# Interface mutations in a nanobody designed against an LprI family protein

The starting design is a 112-residue nanobody (VHH) that cannot be placed with confidence on its target, a lysozyme inhibitor LprI family protein from Limnobacter sp. All structures and outcomes here are computed, and none is measured.

Target sequence: MKGLKELVTVISLFLPLFANAGECKRLNSDKSKLNALIKQIEADKTLDPKVAQLLTGNQKVWLEYANSQLKLMYPDDDLQLEYGTVYPECACSELVRLYEIRIKELSRWTHPEPEGEVCTGSLPTGSR

Starting nanobody: EVQLVESGGGLVQAGGSLRLSCVASGIDLENHFTAWYRQPPGNERDWVATIIDGLARYADSVKGRFTVSRDNAKNTLYLQMNSLEPEDTATYYCWDYDEKIWGQGTLVTVSS

Predicted complex (target, then binder):
């Protein structure tokens, strides 16, 4: 059976590697996860078909919001010159934060709400 | 091997235009933080423009004249340079933050 050694090794590998991994590489991974999630929702025939019809436009608006948030956080181009070596990491870090929130948000269409939950709309419900 | 190769530099009159290309091989530029830098003769390398996730940012000295873009199908980063001035004379470099690599540069000379 899996021992304490494997648990410690897994924790150690995740924490240091994740903390030292470039945020732009993490952003690339999150963009792939989000794209796959969108395709999963669009292909799921158990969902209200209007979800798939709306999702493409909904995602386009969300991307505009994300880029607007990044510009809000870093509004001054002169400051970008001061951040020439660090700015890429900072910009990718903010986008990672936004993408991970979005992934959680859209995952609601893949994880059923408890039966009897109200205000669910097109979200799936039950023990699916 | 991972490479960035710039092209499209040359001699141009003030007020003219050039389009620089940076072709990547060995990596996929899509979703990378990428940038253009330039090194004027006898000076240090200066930032020109960046693009990440569709958001482009520009140094104040080139804003409104230069446009950065990427063609993912061609794995190519572009810099469209309009209304060129003699002060834009430099070797222009493509940079990929994710791989920490530079291209070899392409020389732009703007004569008055």

Numbering is sequential along each chain and follows no antibody scheme. Each step mutates the running best, initially the starting nanobody.

## The CDR loops

In step 1, F33Y in CDR1 is predicted to be an affinity-reducing change. It adds a hydroxyl to the ring, but neither version docks reliably, so contacts cannot explain the loss.

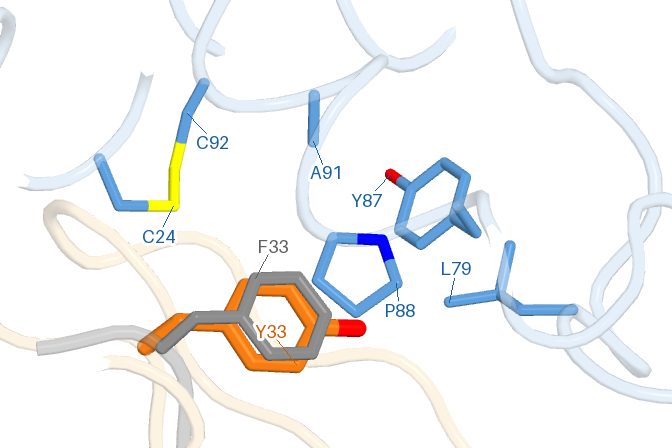
F33Y, with the old side chain in gray, the new one in orange and target residues, including Tyr87 and Pro88, in blue. Only one of the repeated predictions is pictured each time, with dashes for its possible hydrogen bonds; the text goes by what most predictions agree on, which may be fewer bonds.

With F33V+I52F+R57Q+Y58N in step 2, modelled binding weakens. The set removes two rings and a positive charge while adding a ring at position 52. Placement remains uncertain, and no single mutation can be blamed.

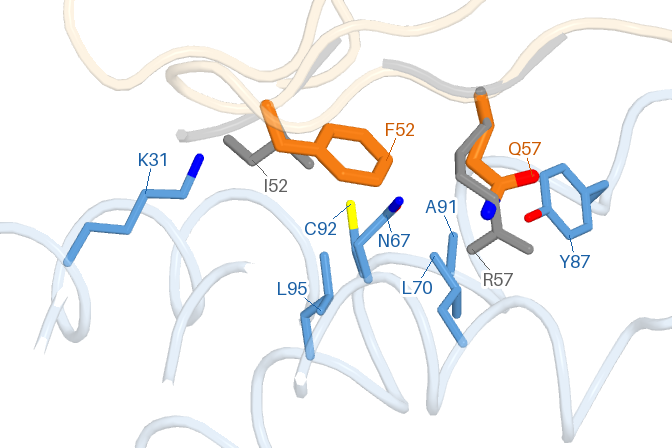
R57Q and I52F near target Asn67, Leu70 and Leu95, with the old binder overlaid on the new pose.

As a result of R57Y in step 3, predicted affinity falls. An aromatic ring replaces a flexible, charged CDR2 side chain, again without a dependable complex to interpret.

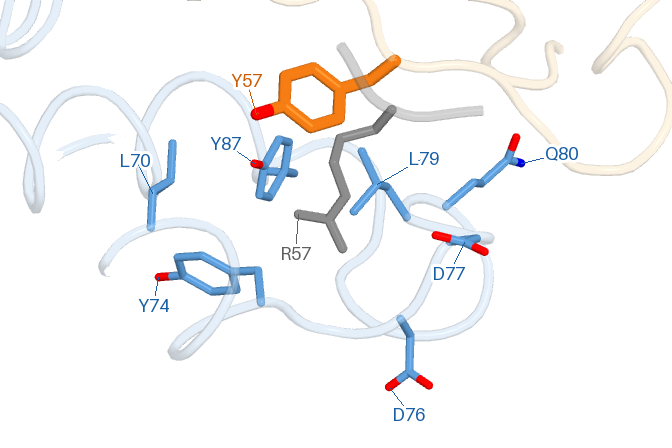
R57Y near target Tyr74, Asp76 and Asp77.

For D53S+R57P in step 4, the computed strength of binding shrinks. CDR2 loses two charges and gains a backbone-restricting proline. The pose is still unresolved, and the starting design remains the running best.

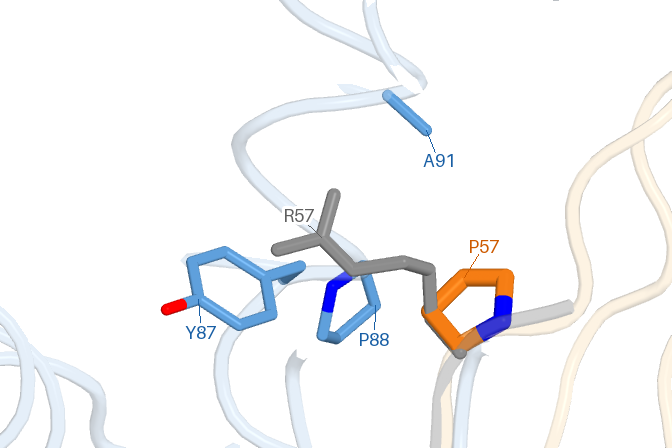
R57P near target Tyr87, Pro88 and Ala91, with the old binder overlaid on the new pose.

In step 5, T34N+I52L+Y58F+D98E is predicted to be affinity-enhancing and becomes the running best. The nanobody now adopts a defined pose. Its Leu52 rests against target Ala91, Cys92 and Leu95, a nonpolar helical patch suited to an aliphatic side chain, while Glu98 in CDR3 meets target Cys24 and Lys25. Binder Phe58 only grazes target Asp77, and Asn34 in CDR1 makes no consistent contact. The gain belongs to the set as a whole.

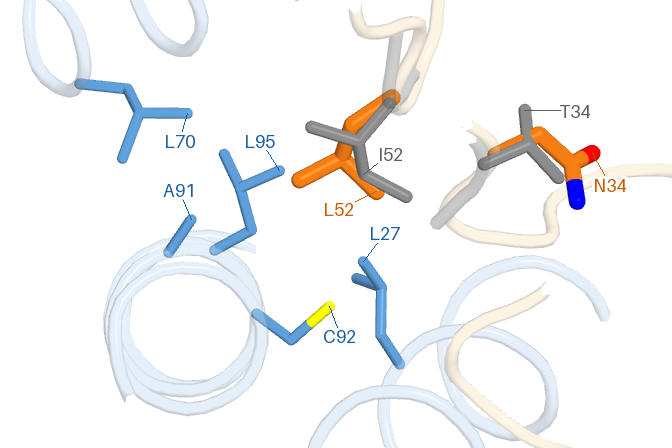
I52L and T34N, shown with target Ala91, Cys92 and Leu95.

## CDR2 and CDR3 at polar target sites

With R57N in step 6, predicted binding weakens sharply. Binder Arg57 forms a salt bridge with target Asp77, hydrogen-bonds to the target backbone at Tyr74 and Asp76, and lies against target Lys71 and Leu79. The variant has no reliable placement, probably because short, neutral asparagine cannot reproduce this network.

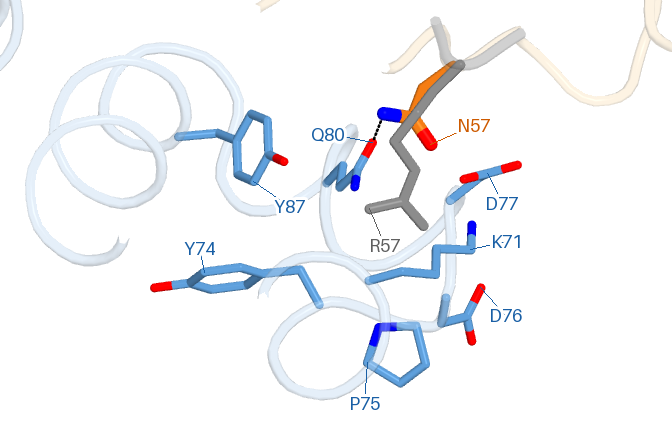
R57N near target Lys71, Tyr74, Asp76 and Asp77.

As a result of L52W+D53E+Y97F+E99D in step 7, much of the expected affinity is lost. In the running best, binder Asp53 and Glu99 form salt bridges with target Lys31 and Lys25, respectively, and binder Tyr97 hydrogen-bonds to target Glu89. The mutations alter the reach of both acids, delete the tyrosine hydroxyl and put a bulky indole at the nonpolar patch. Any of these could explain why the pose becomes uncertain.

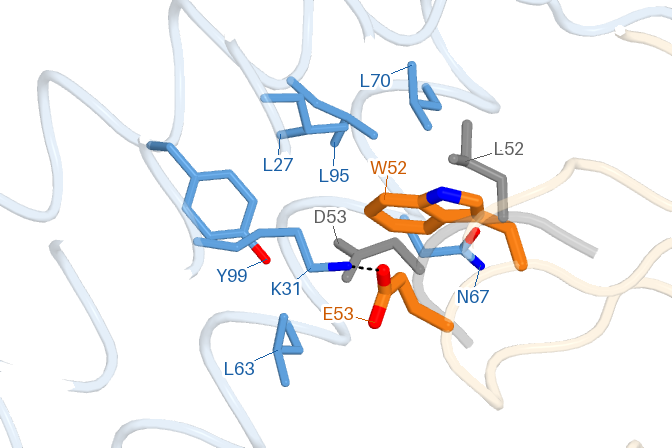
L52W and D53E near target Lys31, Asn67, Leu95 and Tyr99.

## Around target Pro88

For F33W+Y97K+E98N+E99D in step 8, modelled binding strength shrinks greatly. Beforehand, binder Phe33 contacts target Tyr87 and Pro88, and binder Tyr97 contacts target Cys24, Pro88 and Glu89. The set changes both rings and both acids beside target Lys25, leaving no trustworthy pose and no way to separate their effects.

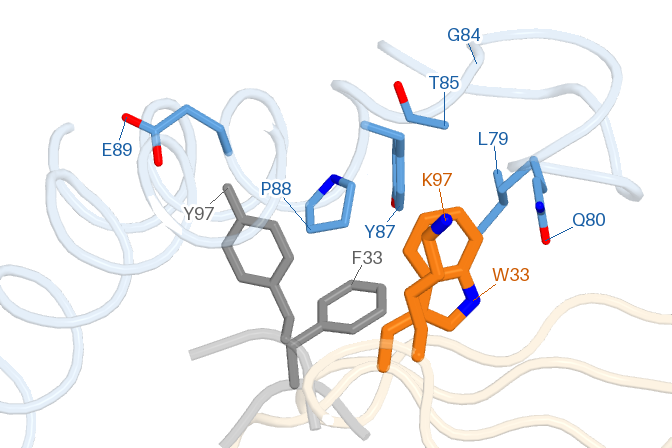
F33W and Y97K near target Tyr87, Pro88 and Glu89.

In step 9, F33W alone is computed to be strongly affinity-reducing. This mutation suffices to unsettle the pose, which suggests that indole fits poorly where the smaller phenyl ring meets target Tyr87 and Pro88. It does not show that the other mutations of step 8 are harmless.

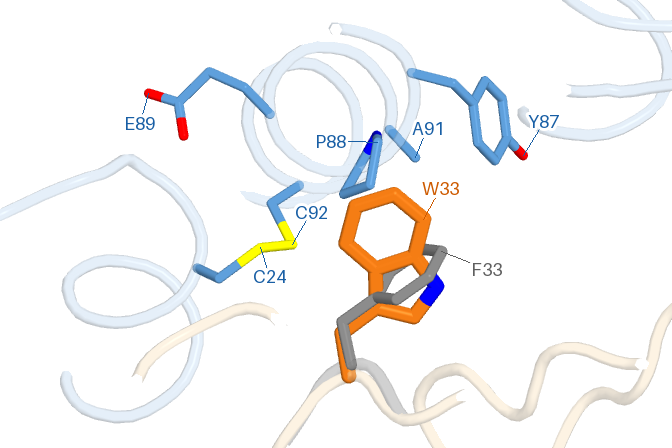
F33W near target Tyr87 and Pro88, with the variant overlaid on the earlier pose.

With W95H in step 10, predicted binding improves, and the mutation is kept. Trp95 in CDR3 leans on target Pro88, whereas histidine has no persistent target contact. Binder Phe33 gains target Ala91 and Cys92 while losing Tyr87, and binder Asp60 gains a backbone hydrogen bond with target Asp78. Binder Asn31 and Trp47 lose contact with target Lys31 and Asp77, respectively. The smaller residue may help indirectly, by letting the interface resettle.

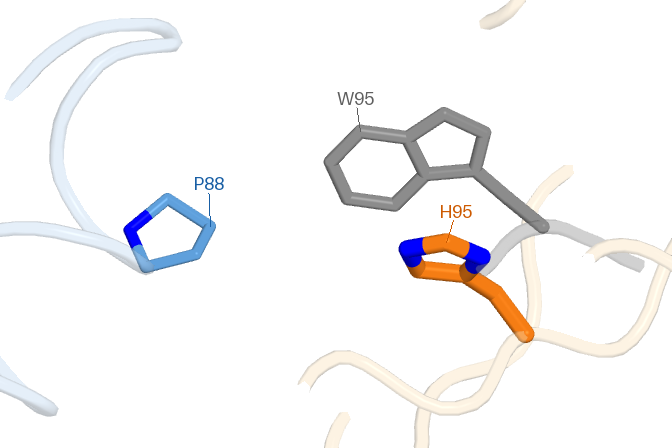
W95H, shown with target Pro88.

## Along the target helices

As a result of D53F+A56I in step 11, modelled affinity is gained, and both mutations carry forward. By this stage binder Asp53 only brushes target Leu63 and Asn67. Phenylalanine packs against both, as well as target Lys31 and Tyr99. Position 56 makes no stable contact before or after, so added packing at 53 is the likelier cause, although it is not isolated.

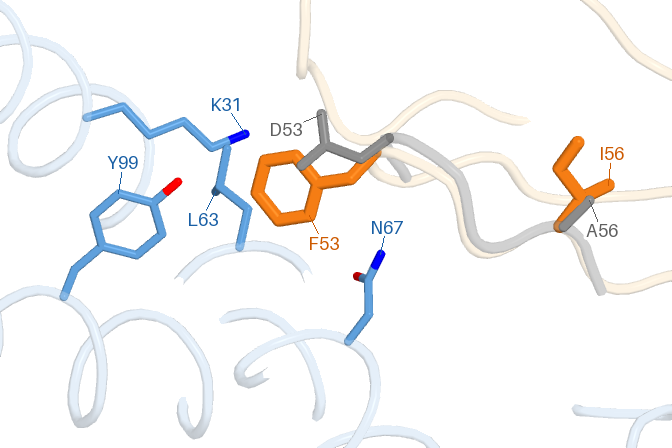
D53F and A56I, shown with target Lys31, Leu63, Asn67 and Tyr99.

For F33M+E99F in step 12, the expected strength of binding drops steeply. Binder Phe33 covers target Pro88, Ala91 and Cys92, of which methionine retains only Pro88. Phenylalanine at 99 touches target Asn28 but gives up the glutamate's hydrogen bond to it and its salt bridge with target Lys25. Binder Glu98 also loses contact with Asn28. Both reduced packing and lost charge pairing plausibly contribute.

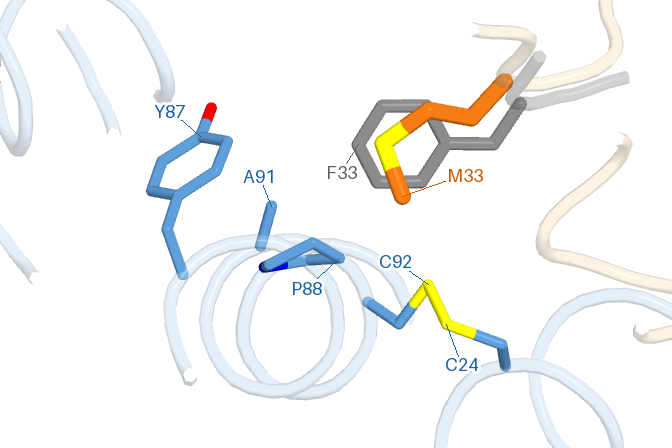
F33M near target Pro88, Ala91 and Cys92.

In step 13, G54N in CDR2 is predicted to enhance affinity and joins the running best. Glycine skims target Asn67, and asparagine only skims target Glu64 and Asn67, so direct contacts explain little. Binder Leu55 gains packing against target Lys71 while binder Phe53 loses target Tyr99, consistent with a shift of the loop.

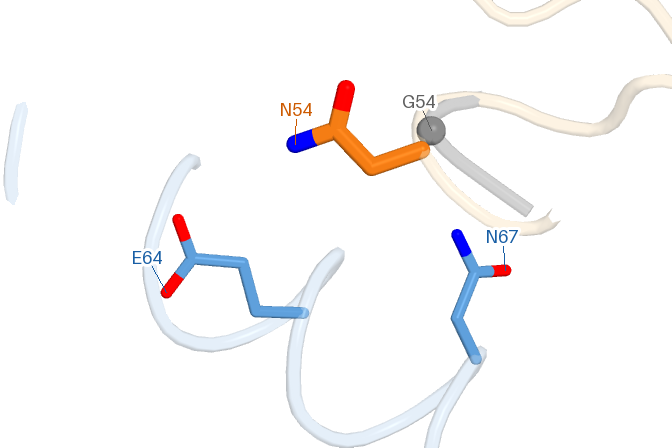
G54N near target Glu64 and Asn67.

With L52I+F53V+F58Y+E98D in step 14, computed binding weakens severely. In the running best, binder Leu52 meets target Leu95, binder Phe53 meets target Leu63 and Glu64, and binder Glu98 now forms a salt bridge with target Lys31. Binder Phe58 is peripheral. The variant cannot be docked with confidence, perhaps because CDR2 is reshaped or the shorter acid falls short of the lysine.

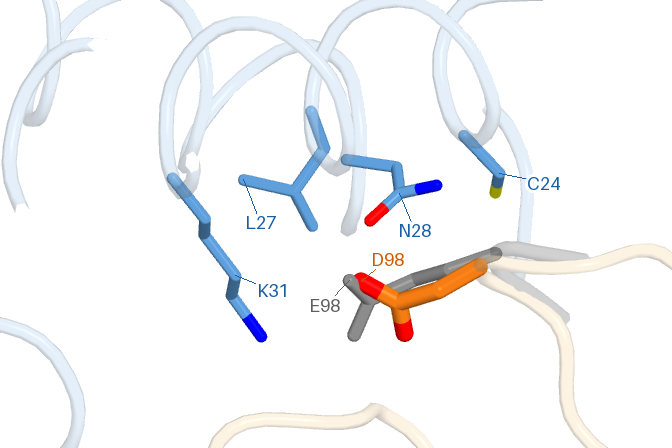
E98D near target Leu27, Asn28 and Lys31, with the variant overlaid on the earlier pose.

As a result of F53I in step 15, predicted affinity rises, and the mutation is retained. Isoleucine keeps the contact with target Leu63 and exchanges target Glu64 for Asn67. Binder Asn54 and Leu55 gain backbone hydrogen bonds with target Asn67, and binder Leu52 reaches target Leu70. A more compact hydrophobic residue appears to let CDR2 sit closer to the helix.

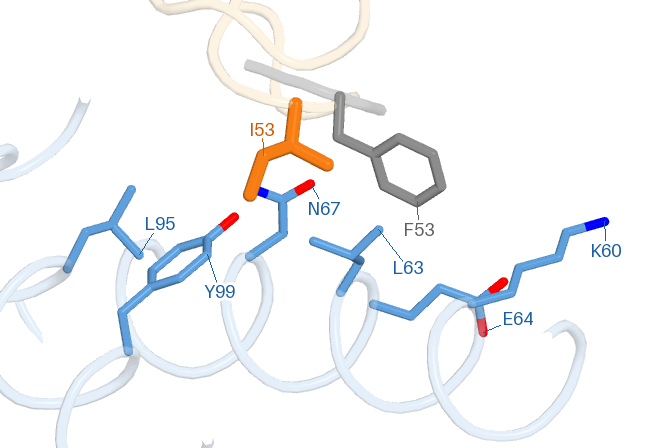
F53I near target Leu63, Glu64 and Asn67.

For L52F+I53D+N54E+E98N in step 16, modelled binding strength shrinks drastically. The set enlarges binder Leu52, puts two acids into the segment bonded to target Asn67 and removes the charge that pairs with target Lys31. No dependable pose remains, and the individual costs are unknown.

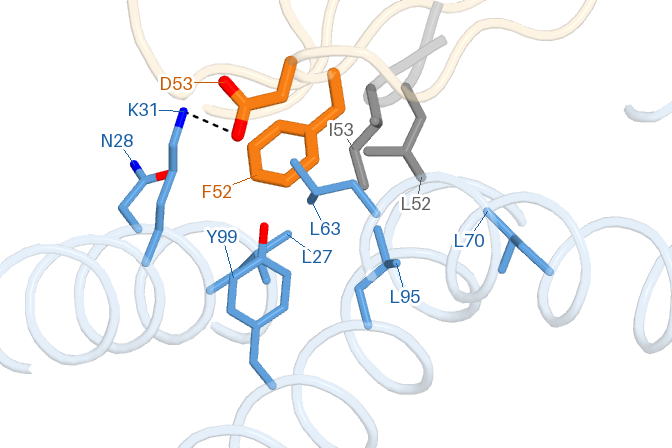
L52F and I53D near target Leu63, Leu70 and Leu95.

## The whole interface

The overall best design comes from step 15 and is predicted to bind far better than the start, with a confidently modelled interface. Relative to the start it carries T34N+I52L+D53I+G54N+A56I+Y58F+W95H+D98E.

Final nanobody: EVQLVESGGGLVQAGGSLRLSCVASGIDLENHFNAWYRQPPGNERDWVATILINLIRFADSVKGRFTVSRDNAKNTLYLQMNSLEPEDTATYYCHDYEEKIWGQGTLVTVSS

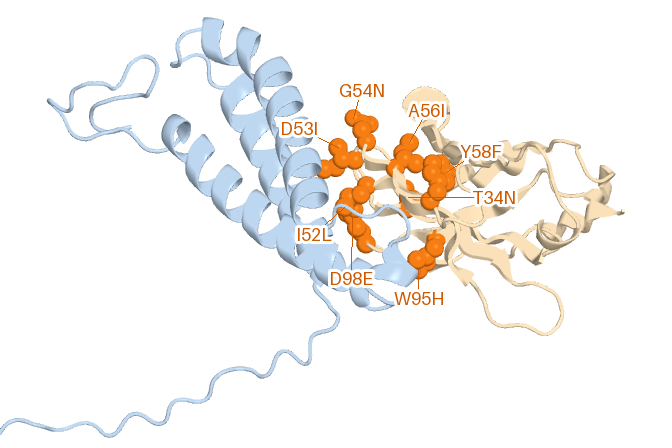
The final complex, with the target in pale blue, the binder in pale orange and side chains that differ from the start as orange spheres.

In CDR2, the predictions favor aliphatic residues at 52 and 53, facing target Leu63, Leu70 and Leu95, in a loop that makes backbone hydrogen bonds with target Asn67. They prefer asparagine to glycine at 54, and a long, positive arginine at 57 that reaches the target loop from Tyr74 to Asp77. Framework residues Trp47, Asp60 and Lys63 add contacts along target Asp77 to Gln80.

Around target Pro88, the favored binder has phenylalanine at 33, tyrosine at 97 and histidine in place of tryptophan at 95. Its glutamates at 98 and 99 pair with target Lys31 and Lys25.

The clearest changes to avoid are tryptophan at 33 and asparagine at 57, each predicted to be very costly alone. Aromatics at 52, acids at 53, replacements for binder Tyr97 and shorter or neutral residues at 98 and 99 are also disfavored, although that evidence comes only from combined mutations.